The target was gas vesicle synthesis protein GvpO from Clostridium.

Target sequence: MLMVSIINSVNKFFEEVLEEKCRILGVVKDGENWKSICEVQIDPEYTTRKGIGDMVEIYNVYLDDKQEIVGYEVVSTQRRAMENNGFI

Starting antibody Fv, with the heavy chain (HC) and light chain (LC) each numbered sequentially: VH: EVQLVESGGGLVQPGGSLRLSCAASGFSIYLIVIHWVRQAPGKGLEWIGEIDGTTGNTNVHEKFKDRFTISVDKAKNSAYLQMNSLRAEDTAVYYCTRFYFNINTGEYVAVWGQGTLVTVSS VL: DIQLTQSPSSLSASVGDRVTITCRASESLLLGRRNRLQWYQQKPGKAPKLLIYAASKLPSGVPSRFSGSGSGTDFTLTISSLQPEDFATYYCQQYVIGITFGQGTKLEIK

Modelled complex:
Amino acid sequence: MLMVSIINSVNKFFEEVLEEKCRILGVVKDGENWKSICEVQIDPEYTTRKGIGDMVEIYNVYLDDKQEIVGYEVVSTQRRAMENNGFI
Amino acid sequence: EVQLVESGGGLVQPGGSLRLSCAASGFSIYLIVIHWVRQAPGKGLEWIGEIDGTTGNTNVHEKFKDRFTISVDKAKNSAYLQMNSLRAEDTAVYYCTRFYFNINTGEYVAVWGQGTLVTVSS
Amino acid sequence: DIQLTQSPSSLSASVGDRVTITCRASESLLLGRRNRLQWYQQKPGKAPKLLIYAASKLPSGVPSRFSGSGSGTDFTLTISSLQPEDFATYYCQQYVIGITFGQGTKLEIK
């Protein structure tokens, strides 16, 4: 399935290239461009010590028409409980 | 290749309103995060906020939340900065910008527009 | 907000000099394994140009005389042999929580 292929590519990219675990919040397409919206938990020890709750770093991961990763961008840090308007 | 062009700057009276536009080309605004940054004459860079074109989620600095709103229009492939209750200290060059990592080149890329000048003066 | 304080605010130097500019953050910018700090160069009348990302990484097309170092709260931009085209204002920037720029360092070449 196309969605499974995208999820596998994104998980592999985070594990092998960024050395982070991610949670995929959603996948969107516009024309030939794909985007996966991913969150990475910021250091739980740090956020617990600071009392600021669960903080995540949001990534937009871009894929081509063959579901291969072509780039990413880091969105600003957010609380996990913050409203994300992705389609998941 | 992504290009960003700001427009809509000009002279406005204190208390007035102005909407700035950030037109994207080479990429869909729907898929990216656009940031707004300003620079007052002779001063440093000041981040205003950002919008994720897909979700419509914004993150606007507390200093501006009451007066400035960021939005996108997918059909026009543009982002907007709506500025209300303008003051003299809002006089600045306003930039839109986008950041991303290109895995094919191995580089982090920052795309900036040329800026648009807003002057708030009676 | 995370405050970024640059030092010095301005300096003059000669071609060929080694120049260092510091950026101190009010909180650690190292979360996990990456420092969330960037350096920008801005020449008069131009938009900023990305110079260094992730505290120490140099984009293609940026001259190798530029380097970044530091971790956590203390960061340094170094120009190993100053060239005439390096006169500019330099900014550090964080993206841990929101975005903050340092106040800038104006570099004048004599």

Nothing was measured in the lab, so every structure and outcome here is a computed prediction.

The first candidate, HC R98Q, was predicted to match the starting design, which served as the initial reference. In CDR-H3, the arginine had formed a salt bridge with target E73 and a hydrogen bond with target Y62. The shorter, uncharged glutamine only grazed them, suggesting that these bonds added little on balance. The swap was not kept.

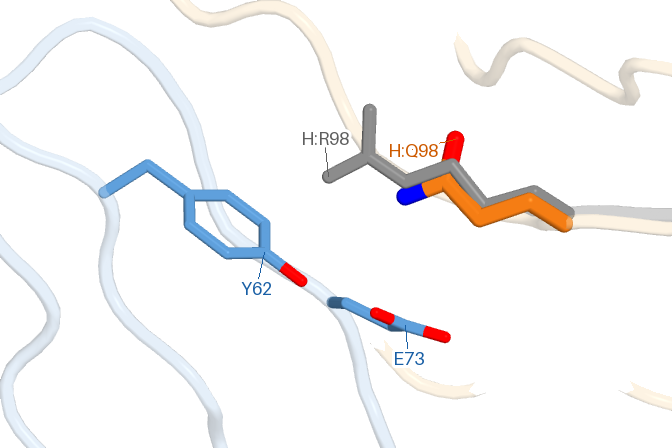
HC R98Q beside target Y62 and E73, with the old side chain in gray, the new one in orange and target residues in blue. Only one of the repeated predictions is pictured each time, with dashes for its possible hydrogen bonds; the text goes by what most predictions agree on, which may be fewer bonds.

When HC I32W was set against the reference, its predicted binding was about the same. This CDR-H1 isoleucine had made only glancing contact with target K35, Y62 and E73, whereas the larger tryptophan rested against Y62. HC I103 also gained contact with target Y72, but HC R98 lost its salt bridge to E73. Gains and losses may have cancelled, and the reference stood.

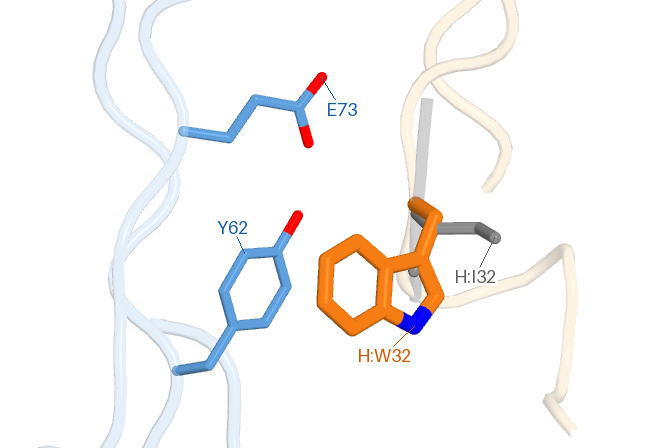
HC I32W with target Y62 and E73.

With HC D52E, binding was expected to be better. The aspartate in CDR-H2 already formed a salt bridge with target K35. Glutamate kept that bridge and added a hydrogen bond to target N60 and packing against target V75, while HC L31 settled against K35. The extra methylene probably let the same charge reach further across the target's strands. This candidate became the reference.

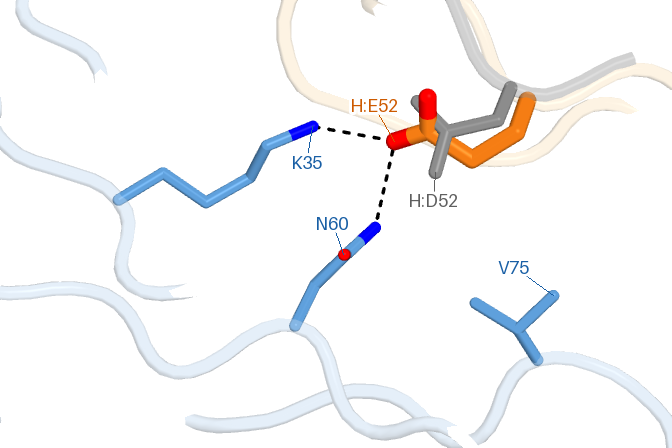
HC D52E with target K35, N60 and V75.

For predicted binding, HC I32K/V33Y/F101W was strongly detrimental. In the reference, HC I32 lay at the edge of contact, HC V33 packed against target E73 and V75 with a backbone hydrogen bond to E73, and HC F101 lay against target Y72 and paired with its backbone. The candidate had no reliable modelled arrangement, so its contacts could not be read. Enlarging closely placed side chains may have crowded the interface, but no single swap could be blamed, and all were dropped.

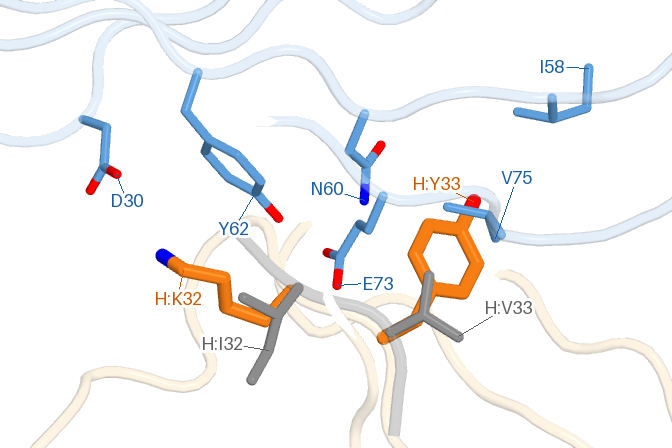
HC V33Y and I32K with target D30, I58, N60, Y62, E73 and V75.

Taken alone, HC T54F was predicted to bind far less tightly than the reference. The CDR-H2 threonine had packed against target V28 and hydrogen-bonded to target K35. With phenylalanine, the antibody could not be placed on the target with confidence. The ring offers no hydroxyl for the lysine and needs much more room, and either could have mattered. Threonine stayed.

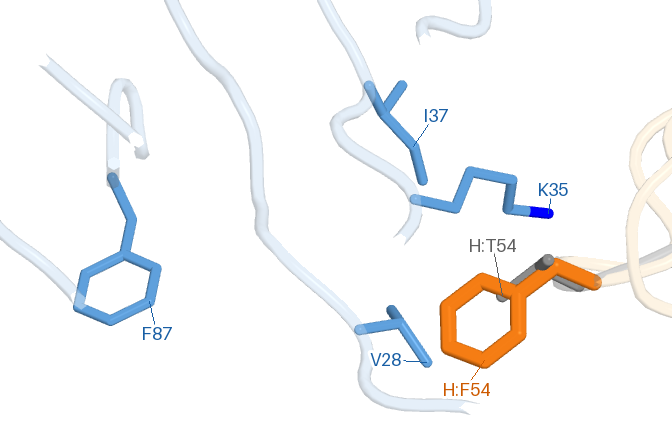
HC T54F with target V28, K35, I37 and F87.

Incorporating HC I103V boosted predicted affinity. The CDR-H3 isoleucine had sat against target F13, I69 and V70, with a backbone-to-backbone hydrogen bond to V70. Valine preserved all of this and also touched target G71, a contact isoleucine had made in the starting design but not in the reference. The slightly smaller branched side chain may have fitted this hydrophobic patch more snugly, though the contacts differed little. The swap joined HC D52E in the reference.

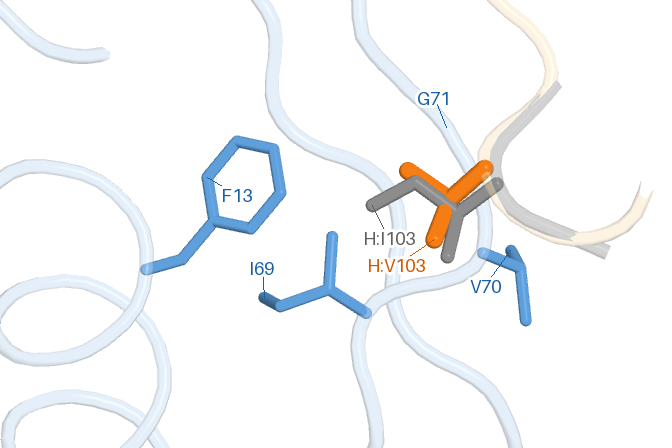
HC I103V with target F13, I69, V70 and G71.

The candidate carrying HC R98Y fell far below the reference in predicted binding. Tyrosine packed against target E73 in place of the arginine's salt bridge. HC E52 also lost its contact with target V75, and LC R34 its hydrogen bond to target Y59. Since glutamine had been tolerated here, the missing charge was an unlikely explanation by itself. More plausibly, the rigid ring disturbed how both chains sat on the target. Arginine was retained.

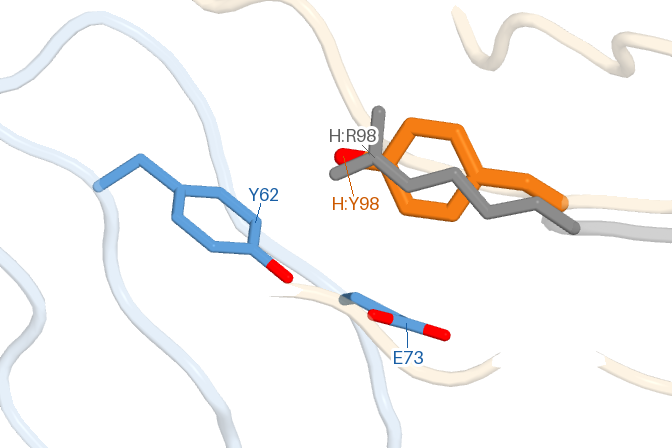
HC R98Y with target Y62 and E73.

Compared with the reference, HC V33R showed no clear difference in modelled binding. Arginine packed against target E73 and V75 as valine had, and formed a salt bridge with E73, but the backbone hydrogen bond went and the antibody shifted. HC F27, S28 and Y30 gained packing against target N33, D30 and V28, respectively. Meanwhile HC L31 lost its backbone bond to target Y62, HC E52 left V75, and HC R98 lost its own bridge to E73. One arginine seemed simply to have replaced another as that glutamate's partner, and the swap was set aside.

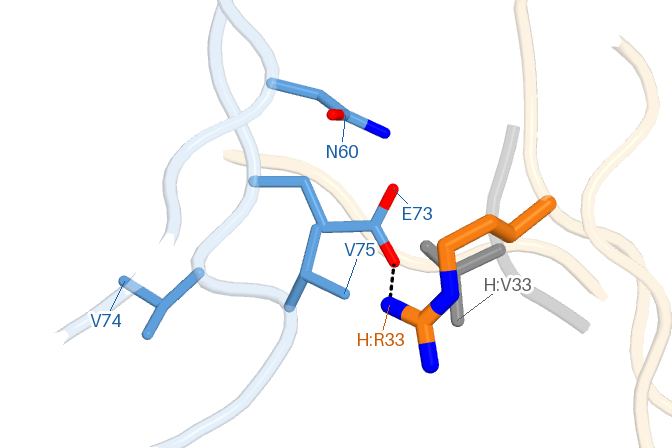
HC V33R with target N60, E73, V74 and V75.

If LC S28M was made, binding was predicted to be comparable. Serine at this CDR-L1 position only brushed target Y46, and methionine did no more despite its length, so its added hydrophobic surface apparently found little to cover. A contact between HC T55 and target F87 also disappeared. The reference was unchanged.

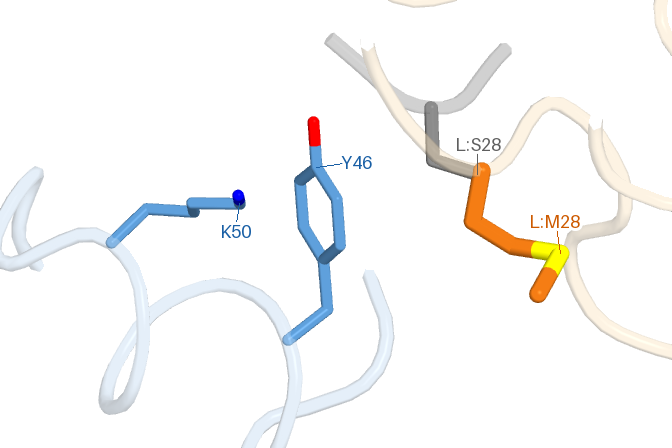
LC S28M with target Y46 and K50.

As far as predicted binding went, LC G32L was beneficial. Glycine, which has no side chain, had scarcely reached target E20 from CDR-L1. Leucine packed against target E20, V40 and E57, probably filling vacant space beside the valine and the aliphatic parts of the glutamates. Next door, LC R33 traded packing on target E19 for a hydrogen bond to its backbone and a salt bridge with E20. HC I32 also came to rest against target Y62. The leucine was carried forward.

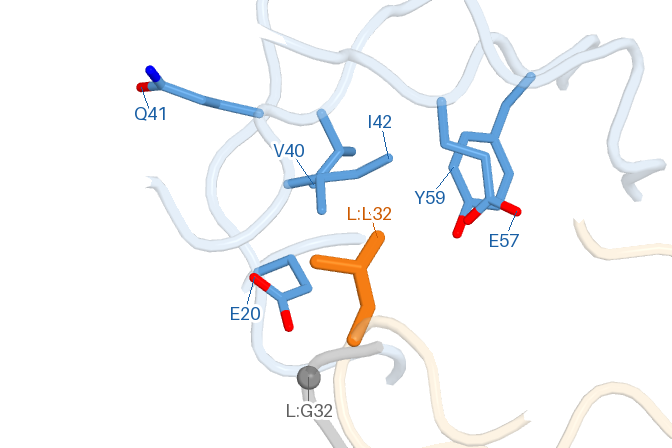
LC G32L with target E20, V40, Q41, I42, E57 and Y59.

On its own, HC V33T was expected to bind about as tightly as the new reference. Threonine, similar in shape to valine, kept the backbone hydrogen bond to target E73 and added one from its hydroxyl, but gave up the packing against E73 and target V75. LC L32 gained contact with target I42, while HC E52 came close to the like-charged E73. This looked like an even trade, and valine remained.

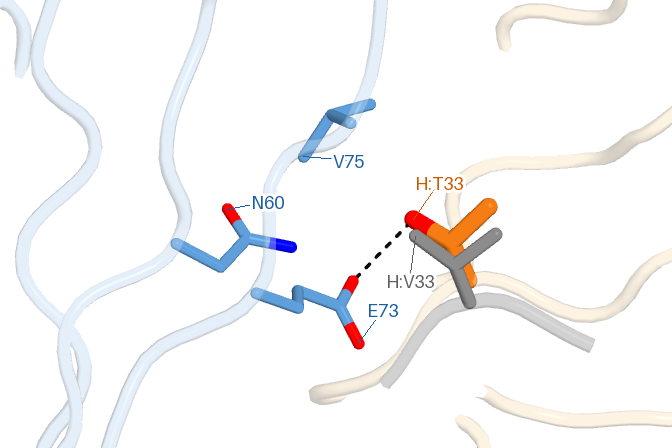
HC V33T with target N60, E73 and V75.

Introducing HC F101Y left predicted affinity essentially unaltered. In CDR-H3, tyrosine lay against target Y72 and paired with its backbone just as phenylalanine had. The added hydroxyl found no partner on the target, and the swap was not adopted.

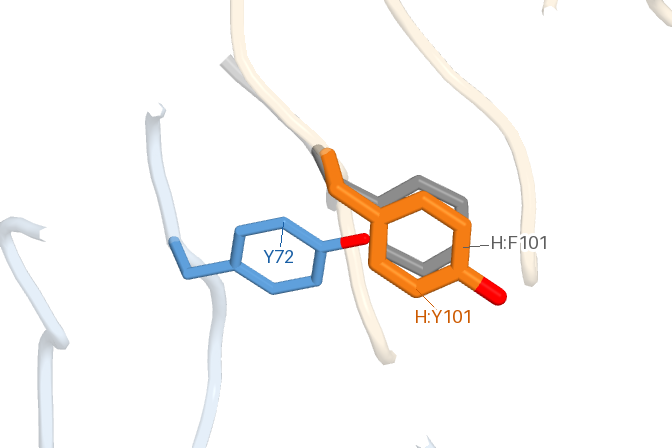
HC F101Y with target Y72.

The HC F101I candidate underperformed the reference by a wide margin in predicted binding. Isoleucine still touched target Y72 and kept the backbone pairing, although HC R98 lost its salt bridge to target E73. That bridge had been lost harmlessly before, so the contacts did not fully explain the drop. Given that tyrosine was tolerated, a flat six-membered ring probably suited Y72, or supported the loop, better than a branched chain. Phenylalanine stayed.

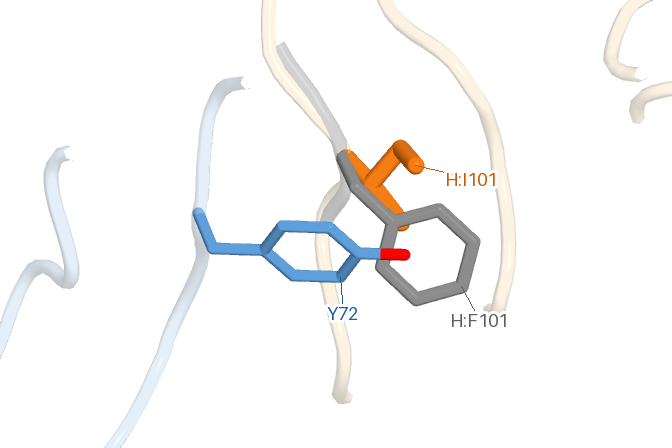
HC F101I with target Y72.

Set against the reference, HC I32A/V33T/F101Y was inferior in predicted binding. Alanine gave up the isoleucine's packing against target Y62, threonine held target E73 only through the backbone, and tyrosine preserved the contacts with target Y72. HC R98 exchanged its salt bridge to E73 for a hydrogen bond to Y62. The threonine and tyrosine had each been neutral alone, which cast suspicion on the alanine, but it was never tested singly and the combination could have been responsible. None was kept from this candidate.

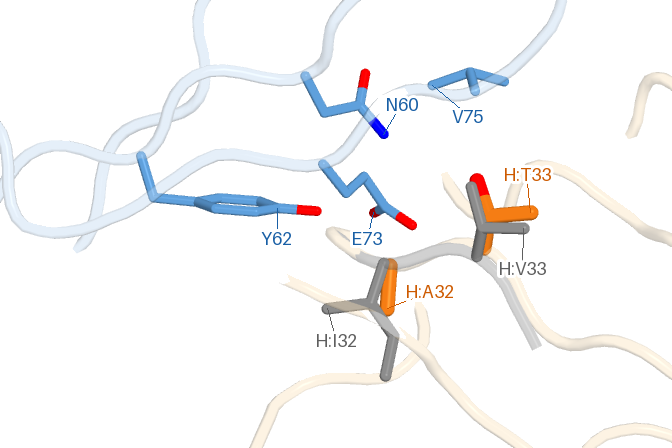
HC V33T and I32A with target N60, Y62, E73 and V75.

With HC Y108K, predicted binding was comparable to that of the reference. Neither tyrosine nor lysine made lasting contact with the target from this CDR-H3 position, which likely explained why exchanging a ring for a positive charge mattered so little. The tyrosine was left in place.

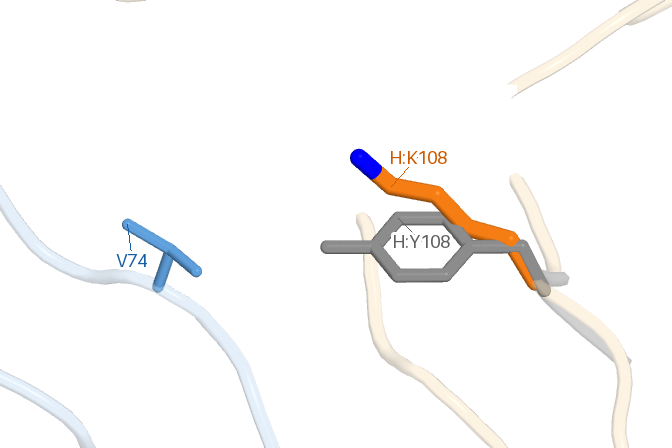
HC Y108K with target V74.

In terms of predicted binding, HC V33T/HC G56L/LC L30V was beneficial. Threonine again replaced valine's packing with a side-chain hydrogen bond to target E73, and HC E52 again approached that like charge. HC position 56 in CDR-H2 and LC position 30 in CDR-L1 had no persistent target contact before or after. Elsewhere, LC L32 gained packing against target I42 and LC I97 against target Y46, while HC S28 and Y30 let go of target D30 and HC I32 left target Y62. Since HC V33T alone had been neutral, the other swaps may have helped by reshaping their loops, but neither was isolated and the contacts did not settle the cause. The whole set was kept.

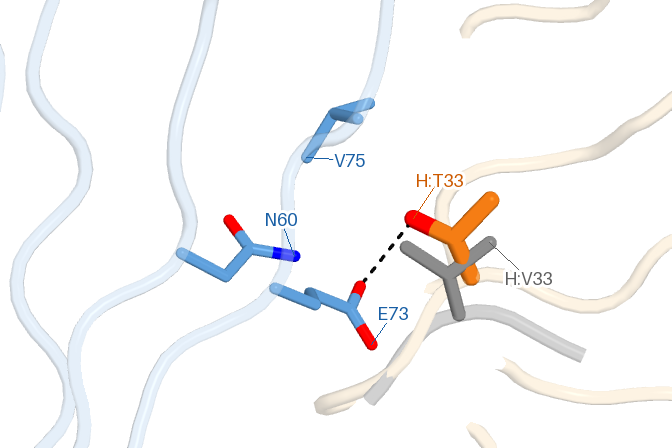
HC V33T with target N60, E73 and V75.

That candidate was the best overall, with a confidently modelled interface and far better predicted binding than the starting design. It carried HC V33T/D52E/G56L/I103V and LC L30V/G32L.

Final sequence: VH: EVQLVESGGGLVQPGGSLRLSCAASGFSIYLITIHWVRQAPGKGLEWIGEIEGTTLNTNVHEKFKDRFTISVDKAKNSAYLQMNSLRAEDTAVYYCTRFYFNVNTGEYVAVWGQGTLVTVSS VL: DIQLTQSPSSLSASVGDRVTITCRASESLVLLRRNRLQWYQQKPGKAPKLLIYAASKLPSGVPSRFSGSGSGTDFTLTISSLQPEDFATYYCQQYVIGITFGQGTKLEIK

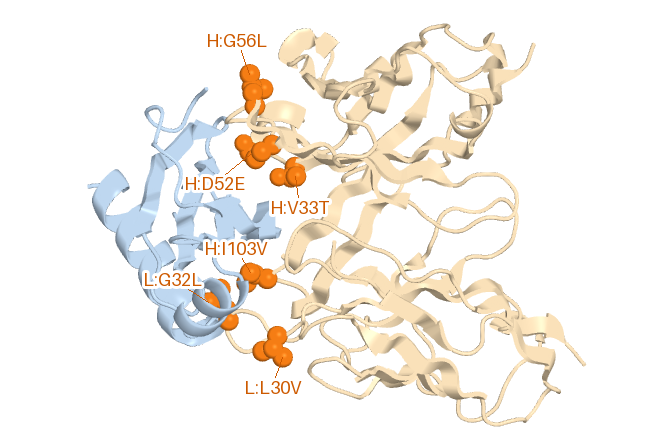
The whole final complex, with the target in pale blue, the binder in pale orange and side chains that differ from the start as orange spheres.

Overall, the predictions favored a binder that paired its backbone with the target strand running from V70 to E73. Along it, they preferred phenylalanine or tyrosine at HC 101 against target Y72, and a compact valine at HC 103 against target F13, I69 and V70. Near target K35, they favored a glutamate at HC 52 long enough to reach N60 and V75 as well, and threonine over phenylalanine at HC 54. Beside target E73, HC 33 accepted valine, threonine or arginine, and HC 98 arginine or glutamine.

On the light chain, the predictions favored leucine at LC 32, packed among target E20, V40, I42 and E57. Around it in the final model, LC R33 and R36 formed salt bridges with target E20 and E57, LC E27 paired with target K50, and LC L31, V96 and I97 covered target Y46, although those positions were never varied. The swaps to avoid were aromatic rings at HC 54 or 98, isoleucine at HC 101, and the combined changes at HC 32, 33 and 101. Single swaps at the peripheral LC 28 and HC 108 brought no predicted gain.